# Minibinder design review: a Bacillota NUDIX domain-containing protein

The target is a NUDIX domain-containing protein from Bacillota.

Target sequence: MLDKKITDSFVFRQGEPQYISRISRYGARGILLNAKKQVALMYMRNKGLYKLPGGGIDENETKEEAFTREVKEETGYHCHIISYLGSIEEHKLEKNFLHISYCFLAETVGKKGSLHLTKKEKSLGFKHQWFSIDEAIKMMEKSISSCNQYGMLFTLTRDKTILEYYKEEMDRDGDIA

Starting minibinder: MSEVERIFEDYVEAEELLDELQDRVEENYPEGDELGIRLIRILKAGYIALDRFMDALDYDDEEVEARAKKVRKARR

The predicted pose of the binder on its target:
């Protein structure tokens, strides 16, 4: 099960890990598969970067409900949660900001429906695109290499970590015959 | 009020005004109307500028969402 603590030292590859105790935000995100077993990434046109679908958990919803809601809003698809992958913590020491992400594996159900992007998201050019798992990881590596922003590097590193975990689990399952 | 609190008060107000103005343009100009298209383009530039302003202040999307949520809740 995924259980990862991402710190400044992990992202910037120097120093000692330092942790934050007070949680600043909870989110839900993950791997959404289509019928061809491709993974969805959200393209942020204004930034030229990719991330996994997901977002913050609202009051009066479970983490599962938040994930399925975000998937529907951002991609137009209903989805079925296959499994809970685990959690990732982002300890953004410079911002004193601890973000907890609950991570899911899911598959699309039925036809694409209407999107419910905010006016901001539409204006910033948010769109989902489908990639093989290997292509998705490469897109995250490319995004990381082109990014200079402290907080965005955490987002990109987090999402790459989730994709790599899923790939390793799928490779392990394929090796067990 | 702290400088950070003022920044996020201003951010939320700007976002709400952009949202309202976009609604009014869509309600009052038919699709394809030349002035309506120009107005939407200006509002899109406004969202982009606001996002870039927060980036320049080193606030990532996650922090912006969390802090803006607190401001919106307090304004209700």
């Amino acid at each position: 099960m995924l259980d990862k603590k991402i710190t400044d030292s992990f992202v910037f590859r120097q120093g000692e890990p330092q942790y934050i105790s007070r949680i600043s935000r909870y989110g839900a995100r993950g791997i959404l598969l289509n019928a061809k077993k491709q993974v969805a990434l959200m393209y942020m046109r204004n930034k030229g970067l990719y991330k996994l679908p997901g977002g913050g958990i609202d009051e009066n919803e479970t983490k599962e409900e938040a994930f399925t809601r975000e998937v529907k809003e951002e991609t137009g698809y209903h989805c079925h949660i296959i499994s809970y992958l685990g959690s990732i913590e982002e300890h953004k020491l410079e911002k004193n900001f601890l973000h907890i992400s609950y991570c899911f594996l899911a598959e699309t159900v039925g036809k694409k429906g209407s999107l419910h992007l905010t006016k901001k998201e539409k204006s910033l050019g948010f769109k989902h695109q489908w990639f093989s798992i290997d292509e998705a990881i490469k897109m995250m590596e490319k995004s990381i290499s082109s990014c200079n922003q402290y907080g965005m590097l955490f987002t990109l590193t987090r999402d790459k970590t989730i994709l790599e975990y899923y790939k390793e689990e799928m490779d392990r399952d394929g090796d067990i015959a | 009020m702290s400088e950070v609190e003022r920044i996020f008060e201003d951010y939320v107000e700007a976002e709400e005004l952009l949202d309202e103005l976009q609604d009014r343009v869509e309600e009052n100009y038919p699709e394809g109307d030349e002035l309506g298209i120009r107005l939407i383009r200006i509002l899109k530039a406004g969202y982009i500028a606001l996002d870039r302003f927060m980036d320049a202040l080193d606030y990532d999307d996650e922090e912006v969402e969390a802090r803006a949520k607190k401001v919106r809740k307090a304004r209700r």

Every structure and outcome here reflects a computed view of the interface, not a laboratory measurement.

## 1. Binder positions 19 and 47

If the binder takes glutamate in place of Asp19 and phenylalanine in place of Tyr47, its predicted engagement is preserved. Glu19 still rests against target Lys119, and Phe47 against target Lys119, Lys120 and Ser123, suggesting that the ring matters more than its hydroxyl. Binder Asp55 loses a backbone hydrogen bond to target Gln149. The starting design stays.

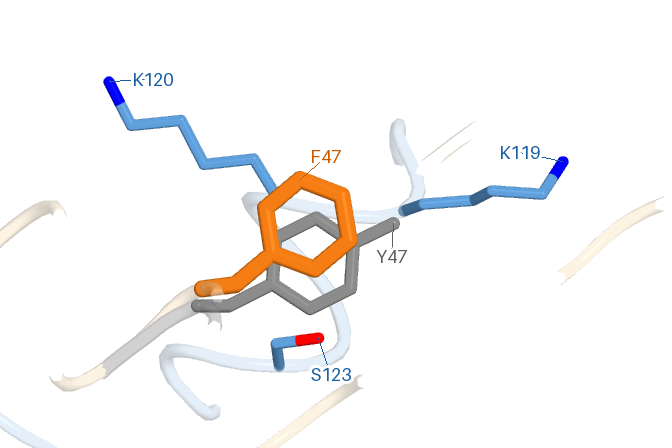
Phenylalanine in place of binder Tyr47 by target Lys119, Lys120 and Ser123, with the old side chain gray, the new one orange and target residues blue. Dashes in these pictures mark polar contacts in a single prediction; only those that persist from model to model count as bonds in the text.

## 2. Binder positions 23, 63, 65 and 69

With threonine in place of Asp23, alanine in place of Glu63, arginine in place of Glu65 and glutamate in place of Lys69, predicted binding is far worse. No reliable pose emerges. Asp23 and Glu65 had paired with target Lys119 and Arg25, while Glu63 lay against target Lys95 and Phe97. Removing acids from such basic surroundings is a plausible cause, though no replacement is isolated. The variant is dropped.

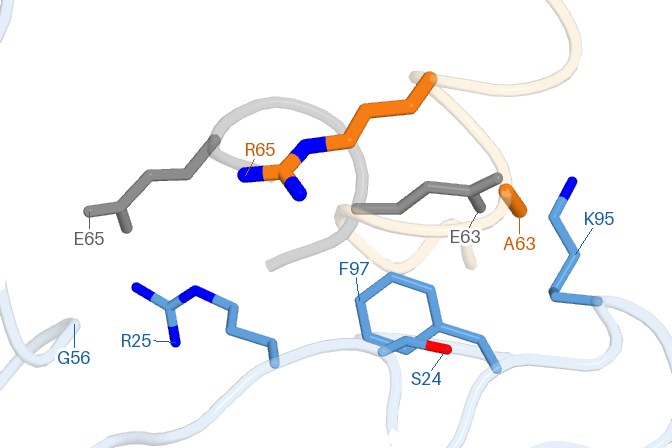
Binder Arg65 and Ala63, overlaid on the earlier pose, near target Arg25, Lys95 and Phe97.

## 3. Binder positions 58 and 63

For the variant with tyrosine in place of Asp58 and methionine in place of Glu63, predicted affinity declines steeply. Its position on the target becomes uncertain. In the binder's loop, Asp58 had made a backbone hydrogen bond to target Lys95, despite lying near the like charge of target Glu94. A bulky ring may disturb that loop, or the acid at 63 may be missed. Neither replacement is kept.

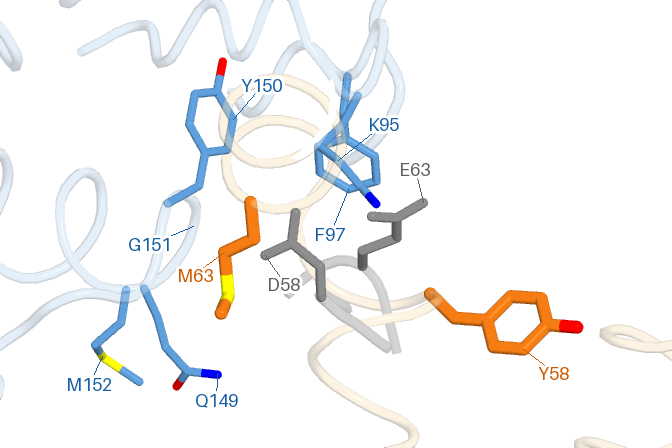
Binder Tyr58 and Met63, overlaid on the earlier pose, near target Lys95, Phe97 and Gln149.

## 4. Binder position 48

Provided valine stands in place of Ile48, the modelled hold is about the same. Isoleucine, in the second helix, leans on target Asn46; the shorter valine only grazes target Asn46, Ser123 and Leu124. That packing seems to contribute little, and the starting design remains the best so far.

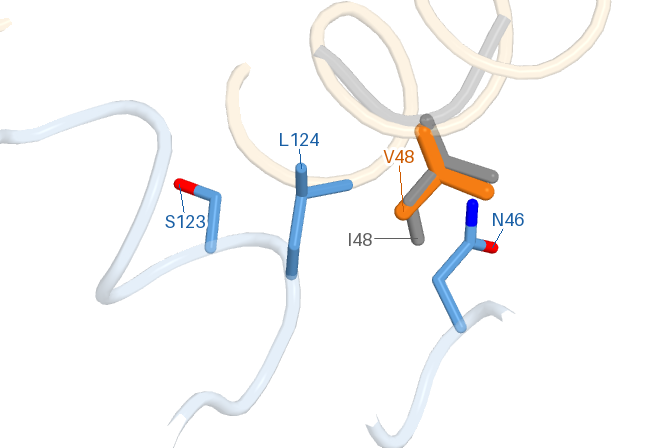
Valine in place of binder Ile48 near target Asn46, Ser123 and Leu124.

## 5. Binder positions 15, 48, 52 and 62

With threonine in place of Glu15, methionine in place of Ile48, lysine in place of Arg52 and phenylalanine in place of Glu62, much predicted affinity is lost. The complex has no dependable arrangement. Glu62, in the third helix, had a salt bridge to target Arg158 and a hydrogen bond to target His99, which phenylalanine cannot reproduce. The other positions had lighter contacts, making 62 the leading but unproven suspect. The variant is discarded.

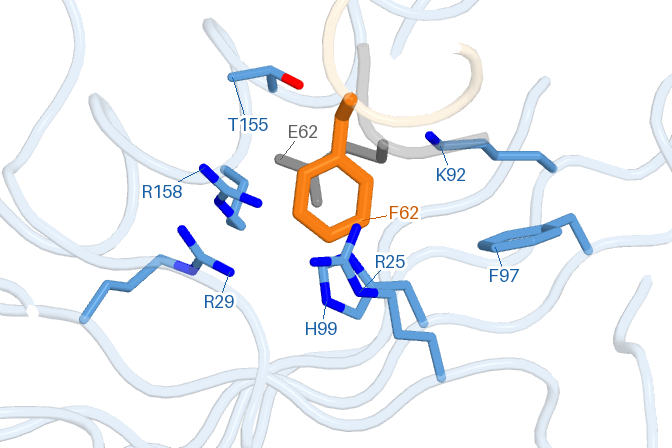
Phenylalanine in place of binder Glu62 among target Arg25, His99 and Arg158.

## 6. Binder positions 44 and 67

If the binder takes glutamine in place of Lys44 and tyrosine in place of Arg67, its predicted engagement is enhanced. Gln44 keeps the contact with target Ser123. Tyr67 brushes target Lys95 and Phe97, where arginine had no steady partner, and binder Glu63 gains a salt bridge to target Lys92. Shedding positive charge may suit this lysine-rich surface, though either replacement could be responsible. This becomes the best design so far.

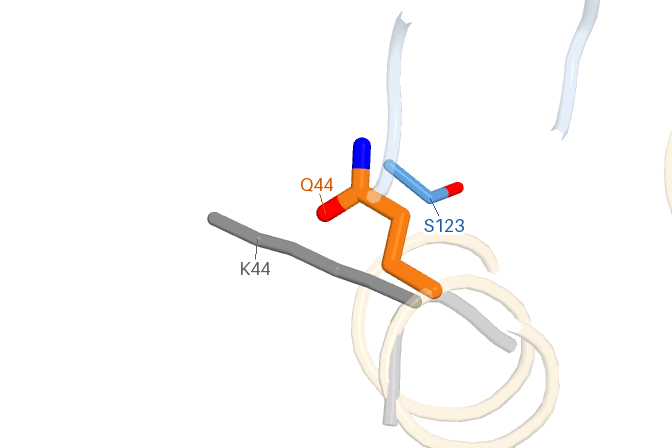
Glutamine in place of binder Lys44 beside target Ser123.

## 7. Binder positions 51 and 61

With glutamate in place of both Asp51 and Asp61, the binder is expected to bind worse. Glu51 keeps the salt bridge to target Lys47 but loses the hydrogen bond to target Asn46. Glu61 reaches target Lys51, yet also approaches the like charge of target Glu121. Extra length may fit poorly at either site, and both aspartates stay.

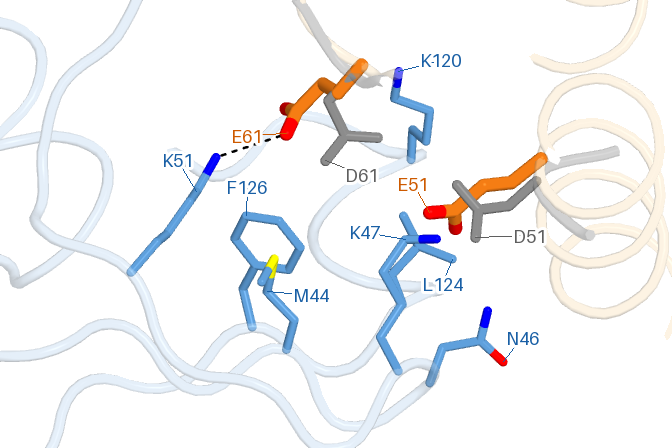
Binder Glu51 and Glu61 near target Asn46, Lys47 and Lys51.

## 8. Binder positions 23, 52, 62 and 69

For the variant with methionine in place of Asp23 and Lys69, lysine in place of Arg52 and arginine in place of Glu62, computed affinity declines sharply. It finds no convincing placement. Arg62 would bring positive charge to a site flanked by target Arg25 and Arg158. Asp23's salt bridge to target Lys119 and Arg52's hydrogen bond to target Asn46 are also at stake, so the cause may be shared. Nothing carries forward.

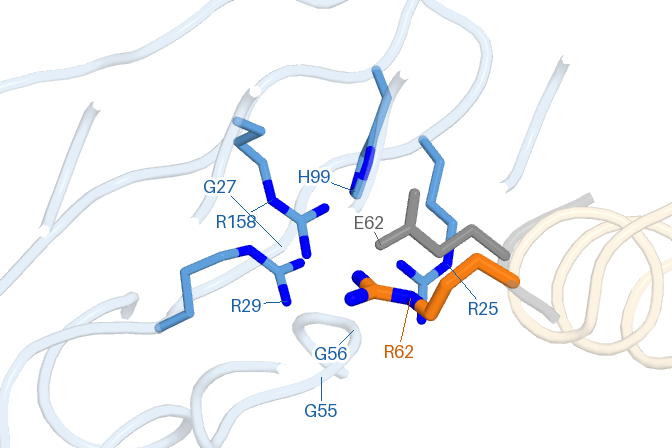
Arginine in place of binder Glu62, overlaid on the earlier pose, near target Arg25, His99 and Arg158.

## 9. Binder positions 62 and 63

With threonine in place of Glu62 and tyrosine in place of Glu63, the predicted hold loosens. Thr62 still touches target Arg25 and His99, and Tyr63 target Lys95 and Phe97. However, the salt bridges to target Arg158 and Lys92 disappear, along with the hydrogen bond to His99. Packing alone apparently cannot substitute for these polar links, so the glutamates remain.

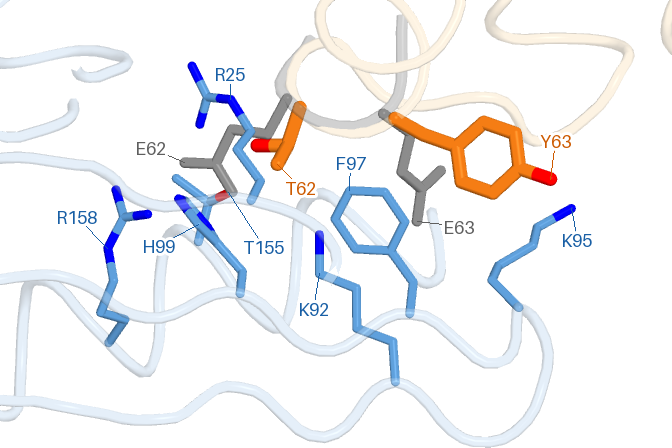
Binder Thr62 and Tyr63 near target Arg25, Lys92, Phe97, His99 and Arg158.

## 10. Binder positions 19 and 51

As a result of asparagine in place of Asp19 and leucine in place of Asp51, a large loss of affinity is predicted. Asn19 still meets target Lys119. Leu51 lies against target Lys120 and Leu124 but cannot bond with target Asn46 or Lys47. Binder Arg52 also releases that asparagine, while binder Glu63 swaps target Lys92 for Lys95 and binder Glu62 picks up Lys92. A hydrophobic residue probably suits this polar site poorly. The variant is dropped.

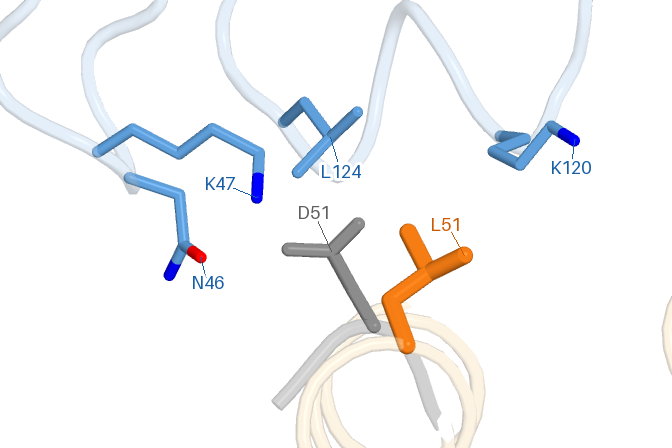
Leucine in place of binder Asp51 near target Asn46, Lys47, Lys120 and Leu124.

## 11. Binder positions 15 and 51

If the binder takes asparagine in place of Glu15 and serine in place of Asp51, its engagement will likely be impaired. Ser51 retains the hydrogen bond to target Asn46 but not the salt bridge to target Lys47. Position 15 only skims target Lys120, before and after. Either lost charge could matter, and neither replacement is adopted.

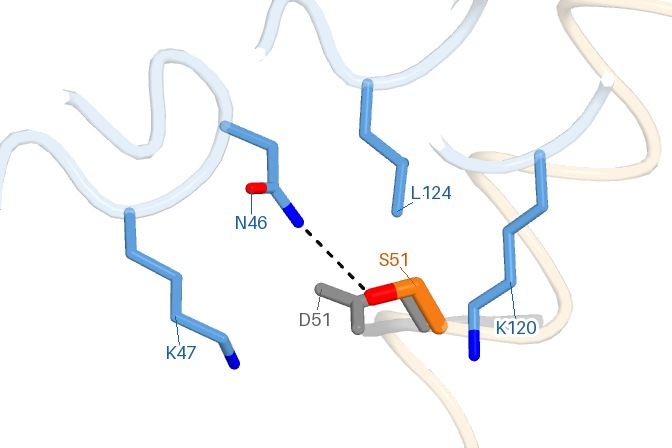
Serine in place of binder Asp51 near target Asn46, Lys47 and Leu124.

## 12. Binder position 66

With aspartate in place of Ala66, modelled binding is far worse. Both residues sit against target Phe97, but binder Glu63 now loses its packing and salt bridge with target Lys92. A carboxylate is probably a poor partner for the aromatic ring and may unsettle the neighbouring acids. Alanine stays.

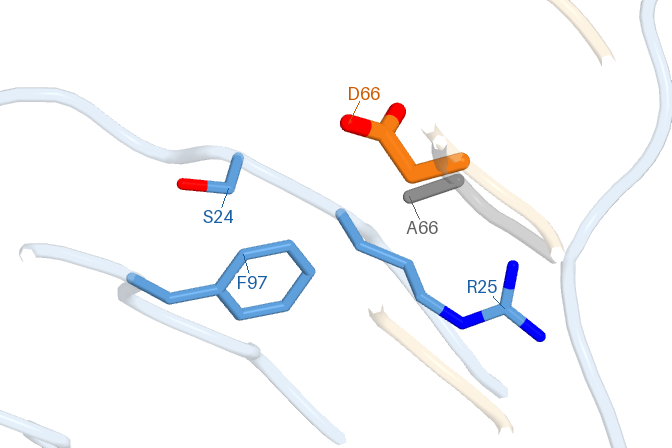
Aspartate in place of binder Ala66 near target Arg25 and Phe97.

## 13. Binder position 15

For the variant with histidine in place of Glu15, predicted affinity declines. Both side chains make only glancing contact with target Lys120, so the contacts do not explain the result. Longer-range attraction to that lysine is one possibility. Glutamate is retained.

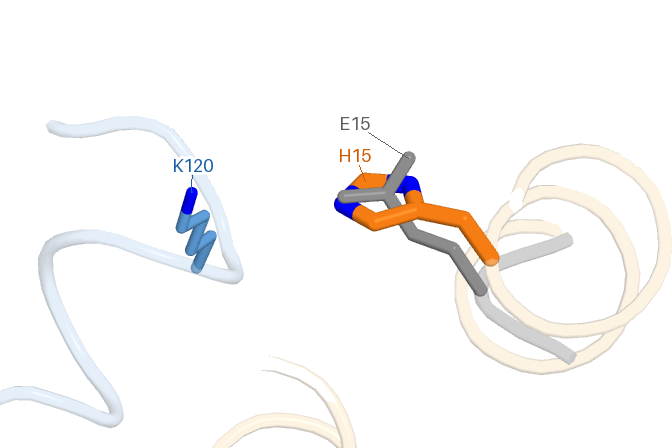
Histidine in place of binder Glu15 near target Lys120.

## 14. Binder position 22

Provided tryptophan stands in place of Gln22, the hold is predicted to tighten. Glutamine, in the first helix, touches target Lys119; tryptophan also reaches target Lys122. Its broad ring plausibly suits the long hydrocarbon stems of these lysines. The gain comes even though binder Asp51 loses its hydrogen bond to target Asn46. This is now the best design so far.

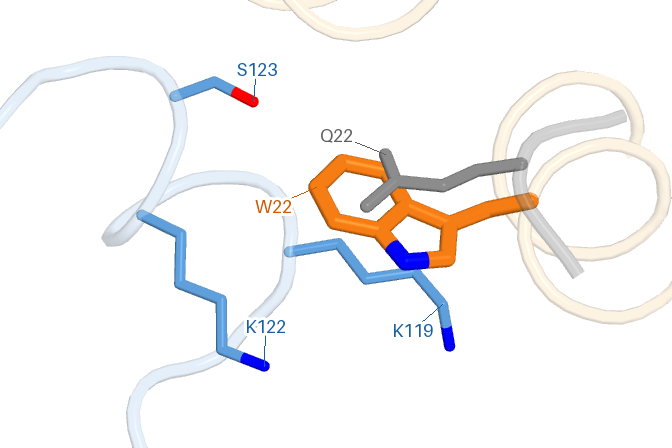
Tryptophan in place of binder Gln22 beside target Lys119, Lys122 and Ser123.

## 15. Binder positions 13, 19, 55 and 65

As a result of aspartate in place of Glu13 and Glu65, glutamate in place of Asp19 and threonine in place of Asp55, predicted affinity is gained. Position 13 has no steady target contact, and Glu19 stays on target Lys119. Thr55 gives up a salt bridge to target Lys47 and a hydrogen bond to target Gln149. Asp65 keeps the salt bridge to target Arg25 and adds packing there, while binder Lys69 pairs with target Asp58. A better seated third helix may outweigh the losses, but no single replacement can be credited. All are carried forward.

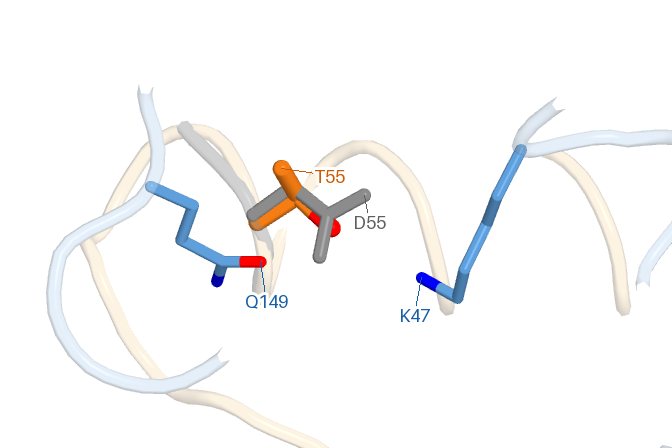
Threonine in place of binder Asp55 near target Lys47 and Gln149.

## 16. Binder position 48

If the best design so far takes valine in place of Ile48, its engagement will likely be preserved. Both residues now rest on target Ser123, so isoleucine's extra carbon again appears dispensable. With no clear gain, Ile48 stays.

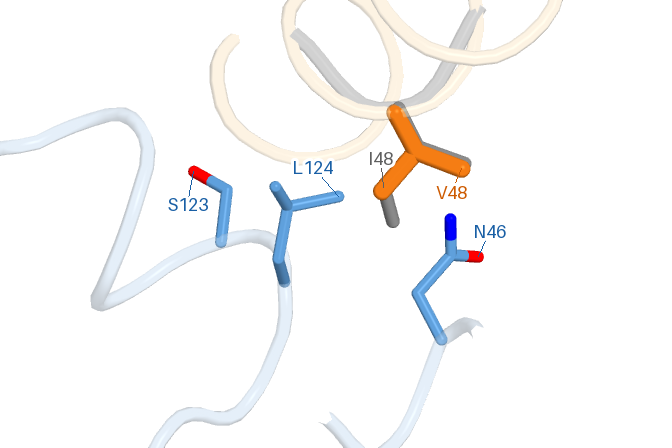
Valine in place of binder Ile48 by target Asn46, Ser123 and Leu124.

## 17. Binder positions 59 and 62

With asparagine in place of Tyr59 and glutamine in place of Glu62, expected binding is far worse. No trustworthy pose remains. Tyr59 had lain against target Lys95, its backbone bonded to target Gln149. Glutamine resembles Glu62 in shape but lacks the charge that paired with target Lys92 and Arg158. Either loss could be responsible, and the variant is discarded.

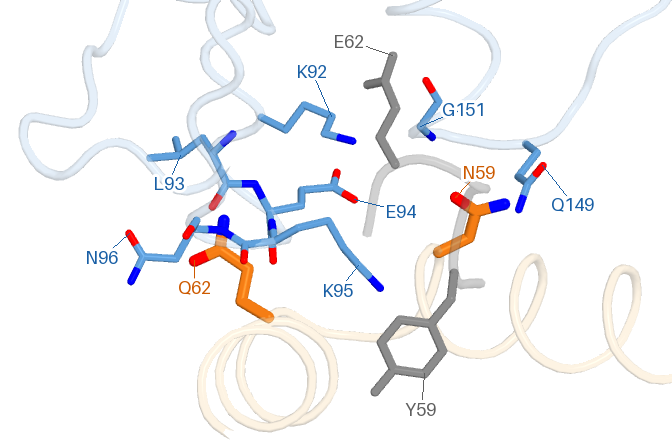
Binder Gln62 and Asn59, overlaid on the earlier pose, near target Lys92, Lys95 and Gln149.

## What the predictions favor

The best design overall is variant 15, which has a confidently modelled interface and far better predicted binding than the start.

Final sequence: MSEVERIFEDYVDAEELLEELWDRVEENYPEGDELGIRLIRILQAGYIALDRFMTALDYDDEEVDAYAKKVRKARR

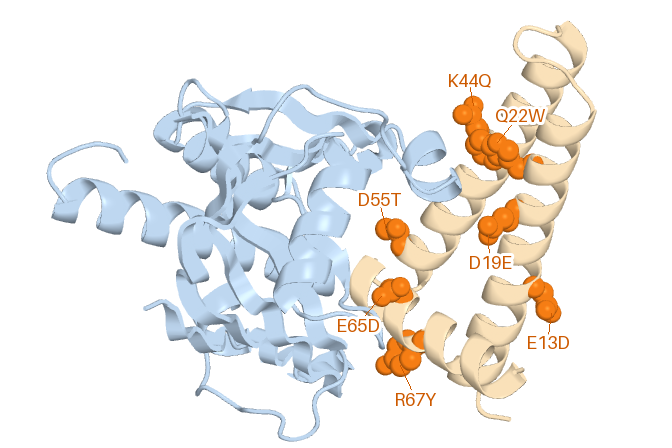
The final complex, with the target pale blue, the binder pale orange and side chains that differ from the start as orange spheres.

The predictions favor well-placed acids against this largely basic surface. Binder Glu62 engages target Lys92, His99 and Arg158, binder Asp60 and Glu63 also pair with Lys92, and binder Asp65 pairs with target Arg25. Binder Asp51 meets target Lys47, and binder Asp23 and Asp61 meet target Lys119 and Lys120. Positive charge has a place at binder Lys69 and Lys73, opposite target Asp58 and Glu59.

Aromatic rings suit the target's lysines: binder Trp22 and Tyr47 lie on Lys119, and binder Tyr59 on Lys95. Binder position 47 appears to accept phenylalanine, and 48 accepts valine. Gln44 with Tyr67 is favored as a pair.

The predictions argue against aspartate at binder position 66, where a small nonpolar residue fits against target Phe97, and against histidine at 15. Every variant that replaces binder Asp51, Glu62 or Glu63 also fares worse, though always alongside other replacements, so these acids are best left in place.